# Mutating a nanobody against a DUF4325 domain-containing protein

The target is a DUF4325 domain-containing protein: MVVKVMDHVRTASSYEDGDVIFRLILPPVMEGQRVEVDFTGITSVPSAFVNAAFVRLLEQVSLERAREVLTFVQSTRQINELIRSRFEFVEQEKKRLAGV

The starting nanobody, numbered sequentially along its chain: QVQLVESGGGLVQAGGSLRLSCAASGSISGLYIPGWYRQAPGKERELVAAIFFGGDTNYADSVKGRFTISRDNAKNTVYLQMNSLKPEDTAVYYCNFRVFDLGTEPLEVQEYWGKGTPVTVSS

Modelled complex:
């Protein structure tokens, strides 16, 4: 499945924009289908967008499943680093409970 | 605001079983890590078990194989099934929820604690 972000939102700049993307990708991610998120035309996104679109998936699927099925294409370093840092924050909380 | 309500503690004979429950009241995001801690008199509070949103679990070595943590996401409730109880399991058991606040920048965790439920295991 391919989701081009700018086909569904104007700017990818808010929690509400992220919620639009979340509702599109959640069903296939829960089914274990590969999902390609296309950032053509977008150079950066705020944390609120990433939280709403992608971090919320962890309510329903494991981090390992999310990383396995999600691919981000036509992206930028800022977008990739932000997504990674948000998932790493969640992973660090998990490790803190496991390692102490 | 979130409040945690524990139940299921009490007095039990060694070898017996108890099931602890903890329900979160109020509105929380679905992204949280619930767990159980315990504190025996004169000791520090220690993690007993945690269950992550992907279903992975972590147990203290002293309870592994005897205790089972589970969660009901629809009810925002976490459970601890305690089997083959030993006198050294005697403690006050505390429920803990680490709730991710997805509406903030940066992403933050809010931590909530229950008041505790006493468990006494007699020999």
């Amino acid at each position: 499945m391919v989701v081009k972000v700018m086909d569904h939102v104007r700017t990818a700049s808010s929690y509400e924009d992220g919620d639009v993307i979340f509702r599109l990708i959640l069903p296939p991610v829960m089914e274990g289908q590969r999902v390609e998120v296309d950032f053509t035309g977008i150079t950066s996104v705020p944390s609120a967008f990433v939280n709403a679109a992608f971090v919320r998936l962890l309510e329903q699927v494991s981090l390992e499943r999310a990383r396995e099925v999600l691919t981000f294409v036509q992206s930028t370093r800022q977008i990739n680093e932000l997504i990674r840092s948000r998932f790493e924050f969640v992973e660090q909380e998990k490790k803190r409970l496991a390692g102490v | 605001q979130v409040q945690l309500v524990e139940s299921g503690g009490g007095l039990v004979q060694a070898g017996g079983s108890l099931r602890l429950s903890c329900a979160a009241s109020g509105s929380i995001s679905g992204l949280y890590i619930p767990g159980w801690y315990r504190q025996a008199p004169g000791k520090e509070r220690e993690l007993v078990a945690a269950i992550f949103f992907g279903g992975d679990t972590n147990y203290a070595d002293s309870v592994k194989g005897r205790f089972t943590i589970s969660r009901d996401n629809a009810k925002n409730t976490v459970y601890l099934q305690m089997n083959s109880l030993k006198p050294e399991d005697t403690a006050v058991y505390y429920c803990n929820f680490r709730v991710f606040d997805l509406g903030t920048e940066p992403l933050e965790v809010q931590e909530y604690w229950g008041k505790g439920t006493p468990v006494t295991v007699s020999s």

All structures and outcomes here are computed predictions, and none has been confirmed by experiment.

## The loops along the target's C-terminal helix

What do G54R and R98H do together? In the nanobody, Gly54 grazes target Ser62, while Arg98 forms a salt bridge with target Glu93, rests on Leu97 and sits near the like-charged Arg96.

Result: Predicted binding is improved, and this candidate becomes the parent for further mutations. Arg54 lies against target Gln60, Val61 and Ser62. His98 hydrogen-bonds to target Glu93 and keeps Leu97. Added contact, less charge repulsion or both may explain the gain.

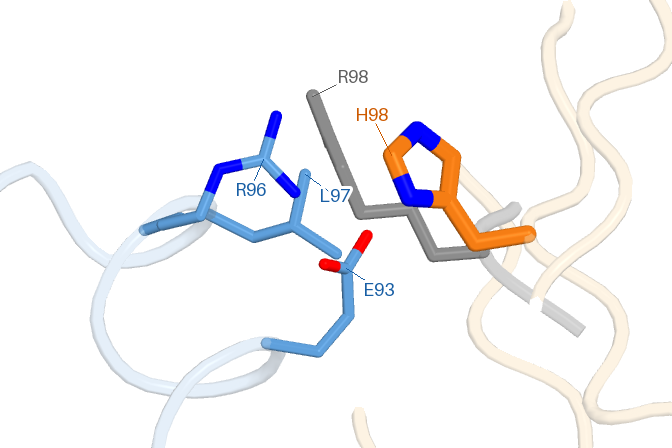
R98H beside target Glu93, Arg96 and Leu97, with the old side chain gray, the new one orange and target residues blue. Here and below, any dashes link polar atoms that lie close in one sampled model; a bond that most other predictions lack is treated as absent in the text.

How does the parent respond to Y32L, I33L and G103R? Its Tyr32 has no stable partner, Ile33 touches target Lys94 and Leu97, and Gly103 brushes target Tyr15 and Ala48.

Result: The trio is predicted to strengthen binding and is kept. The pose shifts, with Leu33 meeting target Lys94 and Ala98. Arg103 lies on target Tyr15 and forms a salt bridge with Glu16, a plausible but unisolated contribution.

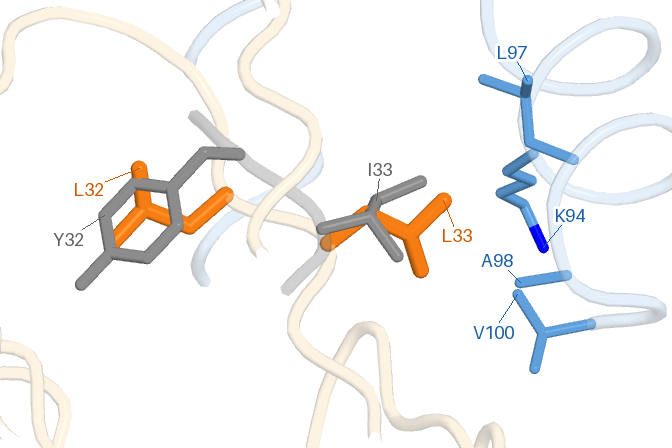
I33L and Y32L, with target Lys94, Leu97, Ala98 and Val100.

What follows from L31M, T57I and F100I? Nanobody Leu31 touches target Val55, Arg56, Glu59 and Val90, and Thr57 skims target Val100. The nanobody's Phe100 covers target Phe89, Val90, Glu93 and Lys94.

Result: Predicted binding is sharply reduced, so the parent stays. Ile100 loses target Lys94, Met31 trades target Val55 and Arg56 for Leu58, and Ile57 has no lasting contact. Removing the broad aromatic ring may matter, though any of the three could be responsible.

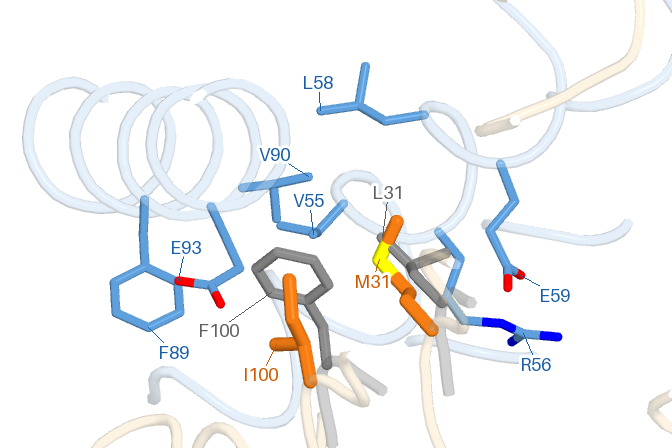
L31M and F100I among target residues including Val55, Glu59, Phe89 and Val90.

## CDR3 and the surface around target Asn51

Does E108P matter, given that nanobody Glu108 makes no consistent target contact?

Result: It is predicted to be very damaging and is dropped. Pro108 has no steady partner either, but nanobody Leu31 and Leu33 lose contacts. Proline's rigid backbone may reshape CDR3 and alter how the other loops sit.

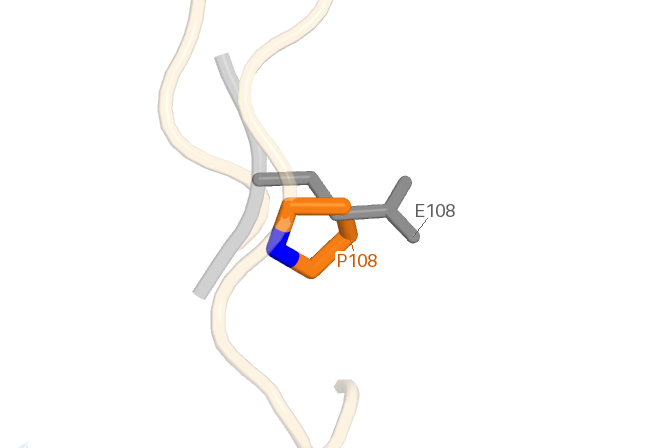
E108P, with no target residue near enough to draw.

What about L102N? Nanobody Leu102 nestles against target Asn51, Val55 and Arg56, and its backbone hydrogen-bonds to Asn51.

Result: This mutation is predicted to weaken binding greatly and is discarded. No reliable pose emerges, so new contacts cannot be read. A polar amide probably substitutes poorly for leucine's hydrophobic packing.

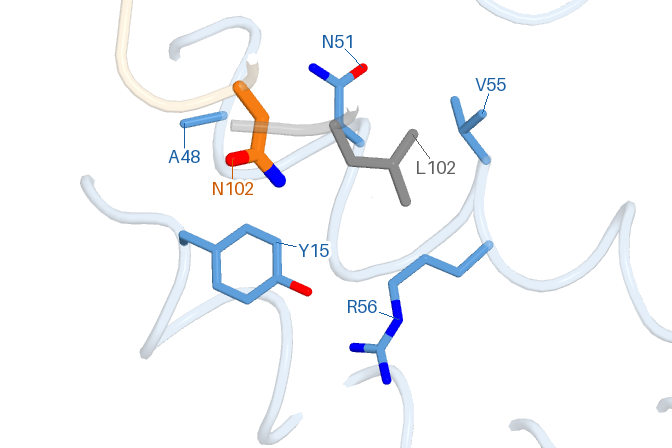
L102N with target Tyr15, Ala48, Asn51, Val55 and Arg56.

How do E105P and P106G fare? Nanobody Glu105 touches target Ser47, while the neighbouring Pro106 has no regular contact.

Result: The pair is predicted to be advantageous and joins the parent. Both new residues only graze the target, but nanobody Thr104 gains a backbone hydrogen bond to target Asn51, and Leu107 gains target Val55 and Arg86. Moving the proline and adding a flexible glycine may let these neighbours settle.

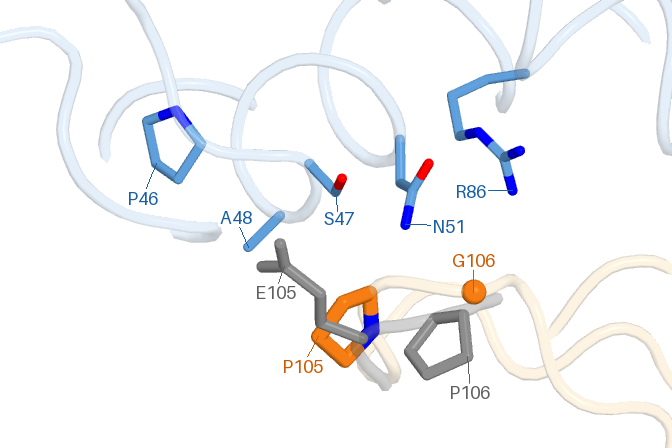
E105P and P106G near target Pro46, Ser47, Ala48, Asn51 and Arg86.

## CDR2 and its neighbours

What happens with F53V, L107T and V109P? In the parent, Phe53 meets target Glu59, Leu107 spans target Asn51, Val55, Arg86 and Phe89, and Val109 touches target Leu97.

Result: Predicted binding is much reduced, and the parent stands. Val53 and Pro109 keep the old partners, with Val53 adding target Val61. Thr107 only brushes target Phe89, and nanobody Thr104 loses its hydrogen bond, making L107T the likeliest cause.

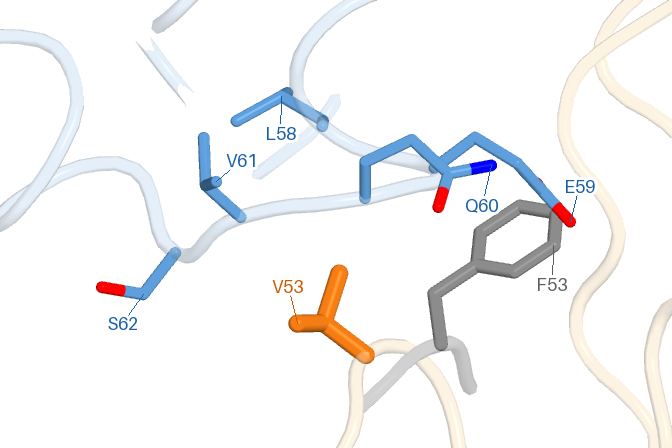
F53V beside target Leu58 through Ser62.

Does the extra methylene of N58Q make a difference? Nanobody Asn58 hydrogen-bonds to the backbone of target Ala98 and touches Gly99.

Result: The change is predicted to impair binding severely and is not kept. Gln58 retains the hydrogen bond but rests on target Ala98 instead of Gly99, while nanobody Leu33 and Phe100 both lose target Lys94. The longer side chain may nudge the helix away.

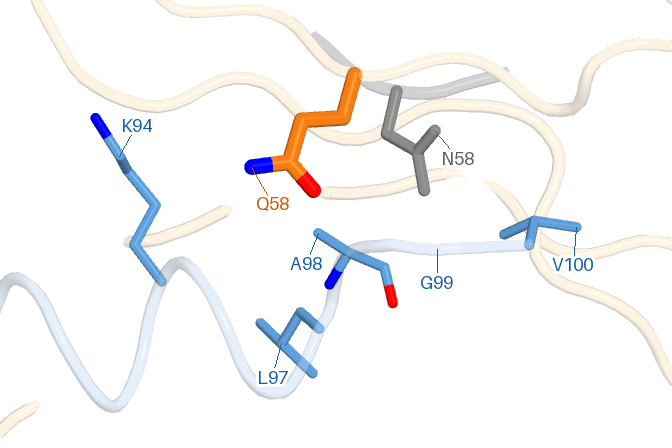
N58Q with target Lys94 and Leu97 through Val100.

What does F53G do, removing a nanobody ring that leans on target Glu59?

Result: Predicted binding is improved, giving a new parent. Gly53 hardly reaches the target, but nanobody Leu32 gains a backbone hydrogen bond to target Glu59, Leu31 reaches target Leu58, and Phe52 reaches target Val100. The vacated space seems to let neighbours move closer.

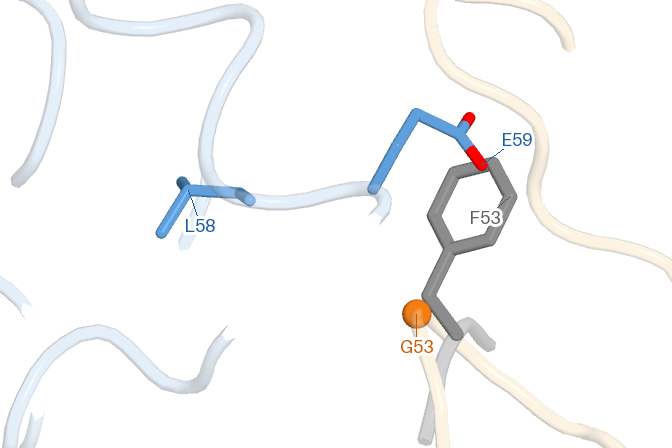
F53G next to target Leu58 and Glu59.

## Contacts across the three loops

How does pairing L31G with R103W turn out? Nanobody Leu31 sits on target Leu58, Glu59 and Val90, and Arg103 engages target Tyr15 and Glu16.

Result: The combination is predicted to be highly damaging and is set aside. There is no dependable pose to inspect. Losing leucine's packing, arginine's charge or both could account for it.

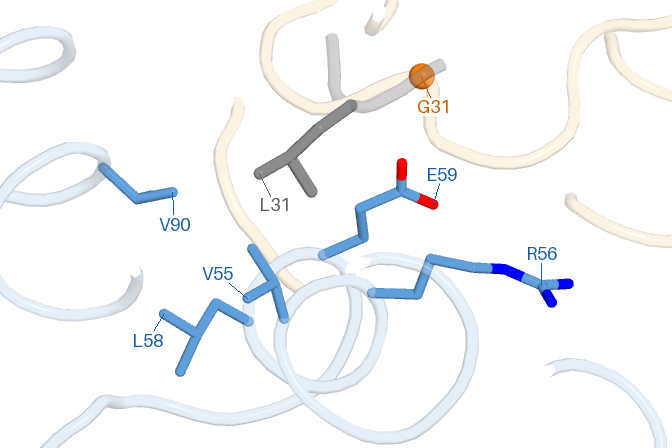
L31G with target Val55, Arg56, Leu58, Glu59 and Val90.

What if L107E puts a charge where nanobody Leu107 contacts target Asn51, Val55, Arg86 and Phe89?

Result: Predicted binding is greatly reduced, so leucine stays. Glu107 finds no stable partner, not even target Arg86, and nanobody Thr104 loses its hydrogen bond. This partly hydrophobic patch probably cannot repay the cost of stripping water from a carboxylate.

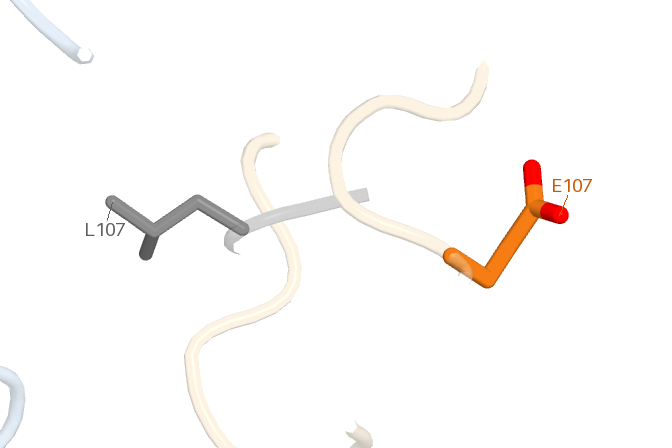
L107E, with the old nanobody overlaid on the new pose and no target residue close enough to draw.

What comes of N58L and T104S? Nanobody Asn58 bonds to the backbone of target Ala98 and touches Gly99, while Thr104 bonds through its own backbone to target Asn51.

Result: This candidate is predicted to weaken binding markedly and is dropped. Ser104 preserves its bond. Leu58 touches target Ala98 without a hydrogen bond, and nanobody Leu33 and Leu47 lose that alanine. The missing amide is the more likely explanation.

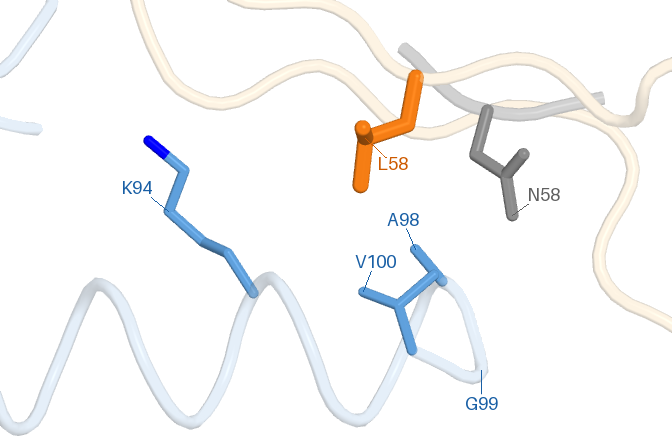
N58L beside target Lys94, Ala98, Gly99 and Val100.

How do two acidic mutations, R103E and P105E, play out? Nanobody Arg103 pairs with target Glu16 and lies on Tyr15, while Pro105 skims target Ser47, Asn51 and Arg86.

Result: They are predicted to impair binding strongly, and neither is kept. Glu105 makes a backbone hydrogen bond to target Arg86. Glu103 keeps target Tyr15 but loses the salt bridge and may repel Glu16. Removing the proline could also contribute.

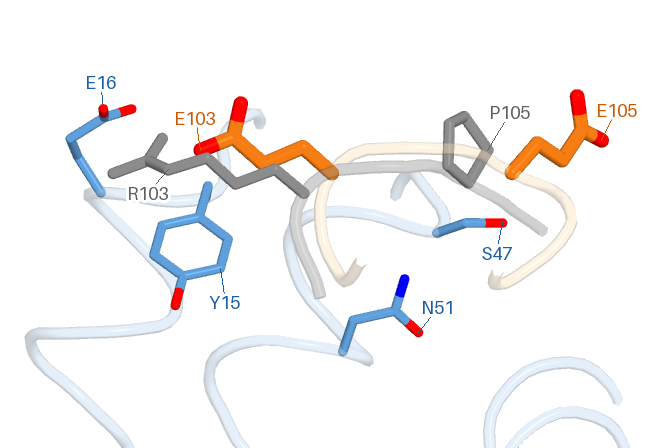
R103E and P105E with target Tyr15, Glu16, Ser47 and Asn51.

And R103Y alone, replacing the arginine that contacts target Tyr15 and Glu16?

Result: Predicted binding is steeply reduced, so arginine remains. Nanobody Tyr103 still meets target Tyr15, but the salt bridge goes, along with some CDR1 and CDR2 contacts. This suggests that packing alone cannot replace the positive charge.

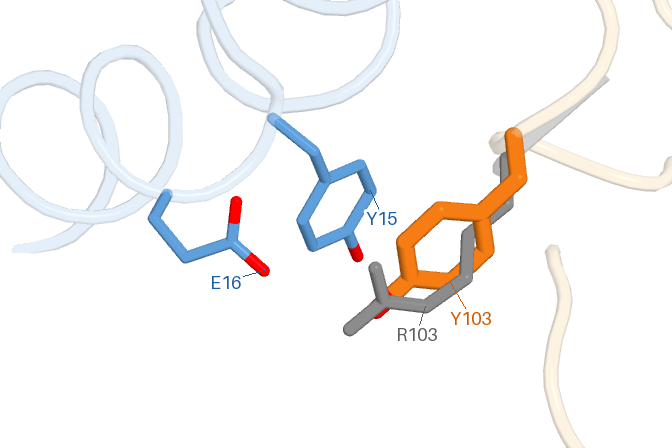
R103Y beside target Tyr15 and Glu16.

What happens when L33I and G53F restore two starting residues? Nanobody Leu33 touches target Lys94, Leu97 and Ala98, and Gly53 grazes target Leu58 and Glu59.

Result: The reversal is predicted to be very damaging and is discarded. Ile33 holds only target Leu97. Phe53 contacts target Leu58, Val90 and Lys94, but nanobody Leu32 loses its hydrogen bond. The ring may gain its contacts at its neighbours' expense.

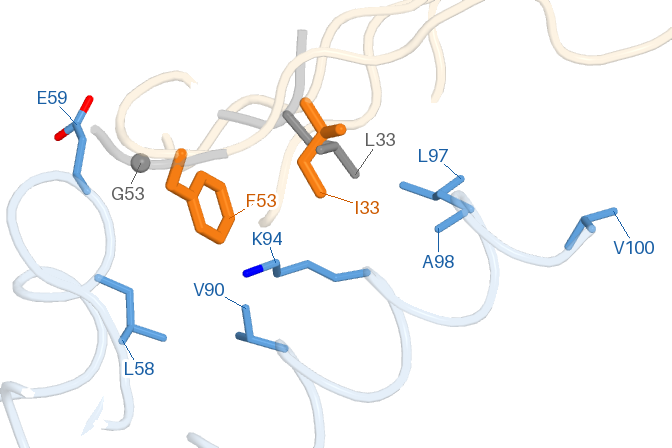
L33I and G53F with target residues including Leu58, Glu59, Lys94 and Leu97.

What is the effect of H98Y, R103E and V109I? Nanobody His98 and Val109 both rest on target Leu97, and Arg103 holds target Tyr15 and Glu16.

Result: Together they are predicted to weaken binding substantially, and the parent is retained. In a different pose, Tyr98 hydrogen-bonds to target Glu93 and Arg96, Ile109 meets target Phe89, and Glu103 has no steady partner. The charge reversal may outweigh the new bonds, though the changed pose clouds the cause.

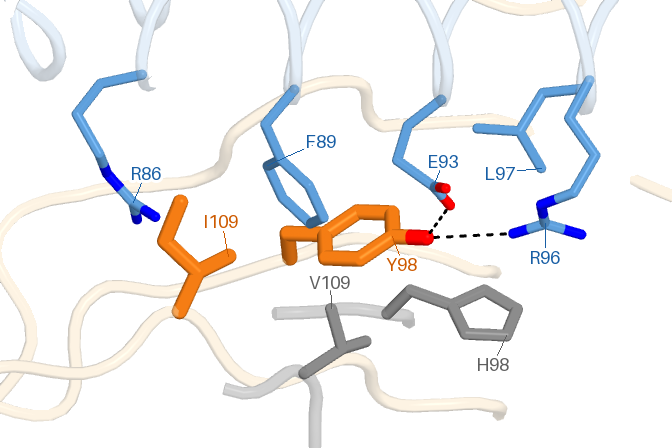
H98Y and V109I near target Arg86, Phe89, Glu93, Arg96 and Leu97.

## The whole interface

The best design carries Y32L, I33L, F53G, G54R, R98H, G103R, E105P and P106G, and its predicted binding is greatly improved over the start.

Its sequence: QVQLVESGGGLVQAGGSLRLSCAASGSISGLLLPGWYRQAPGKERELVAAIFGRGDTNYADSVKGRFTISRDNAKNTVYLQMNSLKPEDTAVYYCNFHVFDLRTPGLEVQEYWGKGTPVTVSS

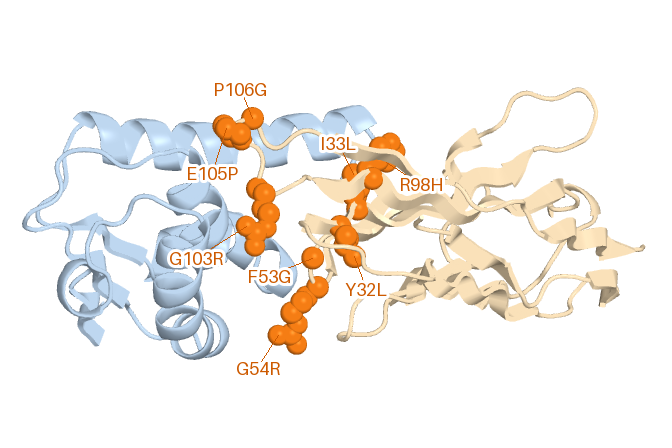
The final complex, with the target pale blue, the nanobody pale orange and side chains that differ from the start as orange spheres.

Against this target, the predictions favor a hydrophobic core. Nanobody Leu102 and Leu107 cover the surface around target Asn51, and a polar or charged replacement at either is costly by itself. With less direct support, they also favor Phe100 against target Phe89 and Val90, Leu31 against target Leu58, and Leu33 against target Lys94, Leu97 and Ala98.

At the edges, they favor closely matched polar groups: a positive Arg103 for target Glu16, and the short amide of Asn58 for the backbone of target Ala98. Nanobody Asp56 and Arg71 add modelled salt bridges to target Lys94 and Glu59, respectively, though neither is varied.

Loop shape appears to count too. In the nanobody, the predictions favor glycine at 53 and the Pro105–Gly106 pair. They disfavor proline at 108, a longer side chain at 58, and giving up the positive charge at 103.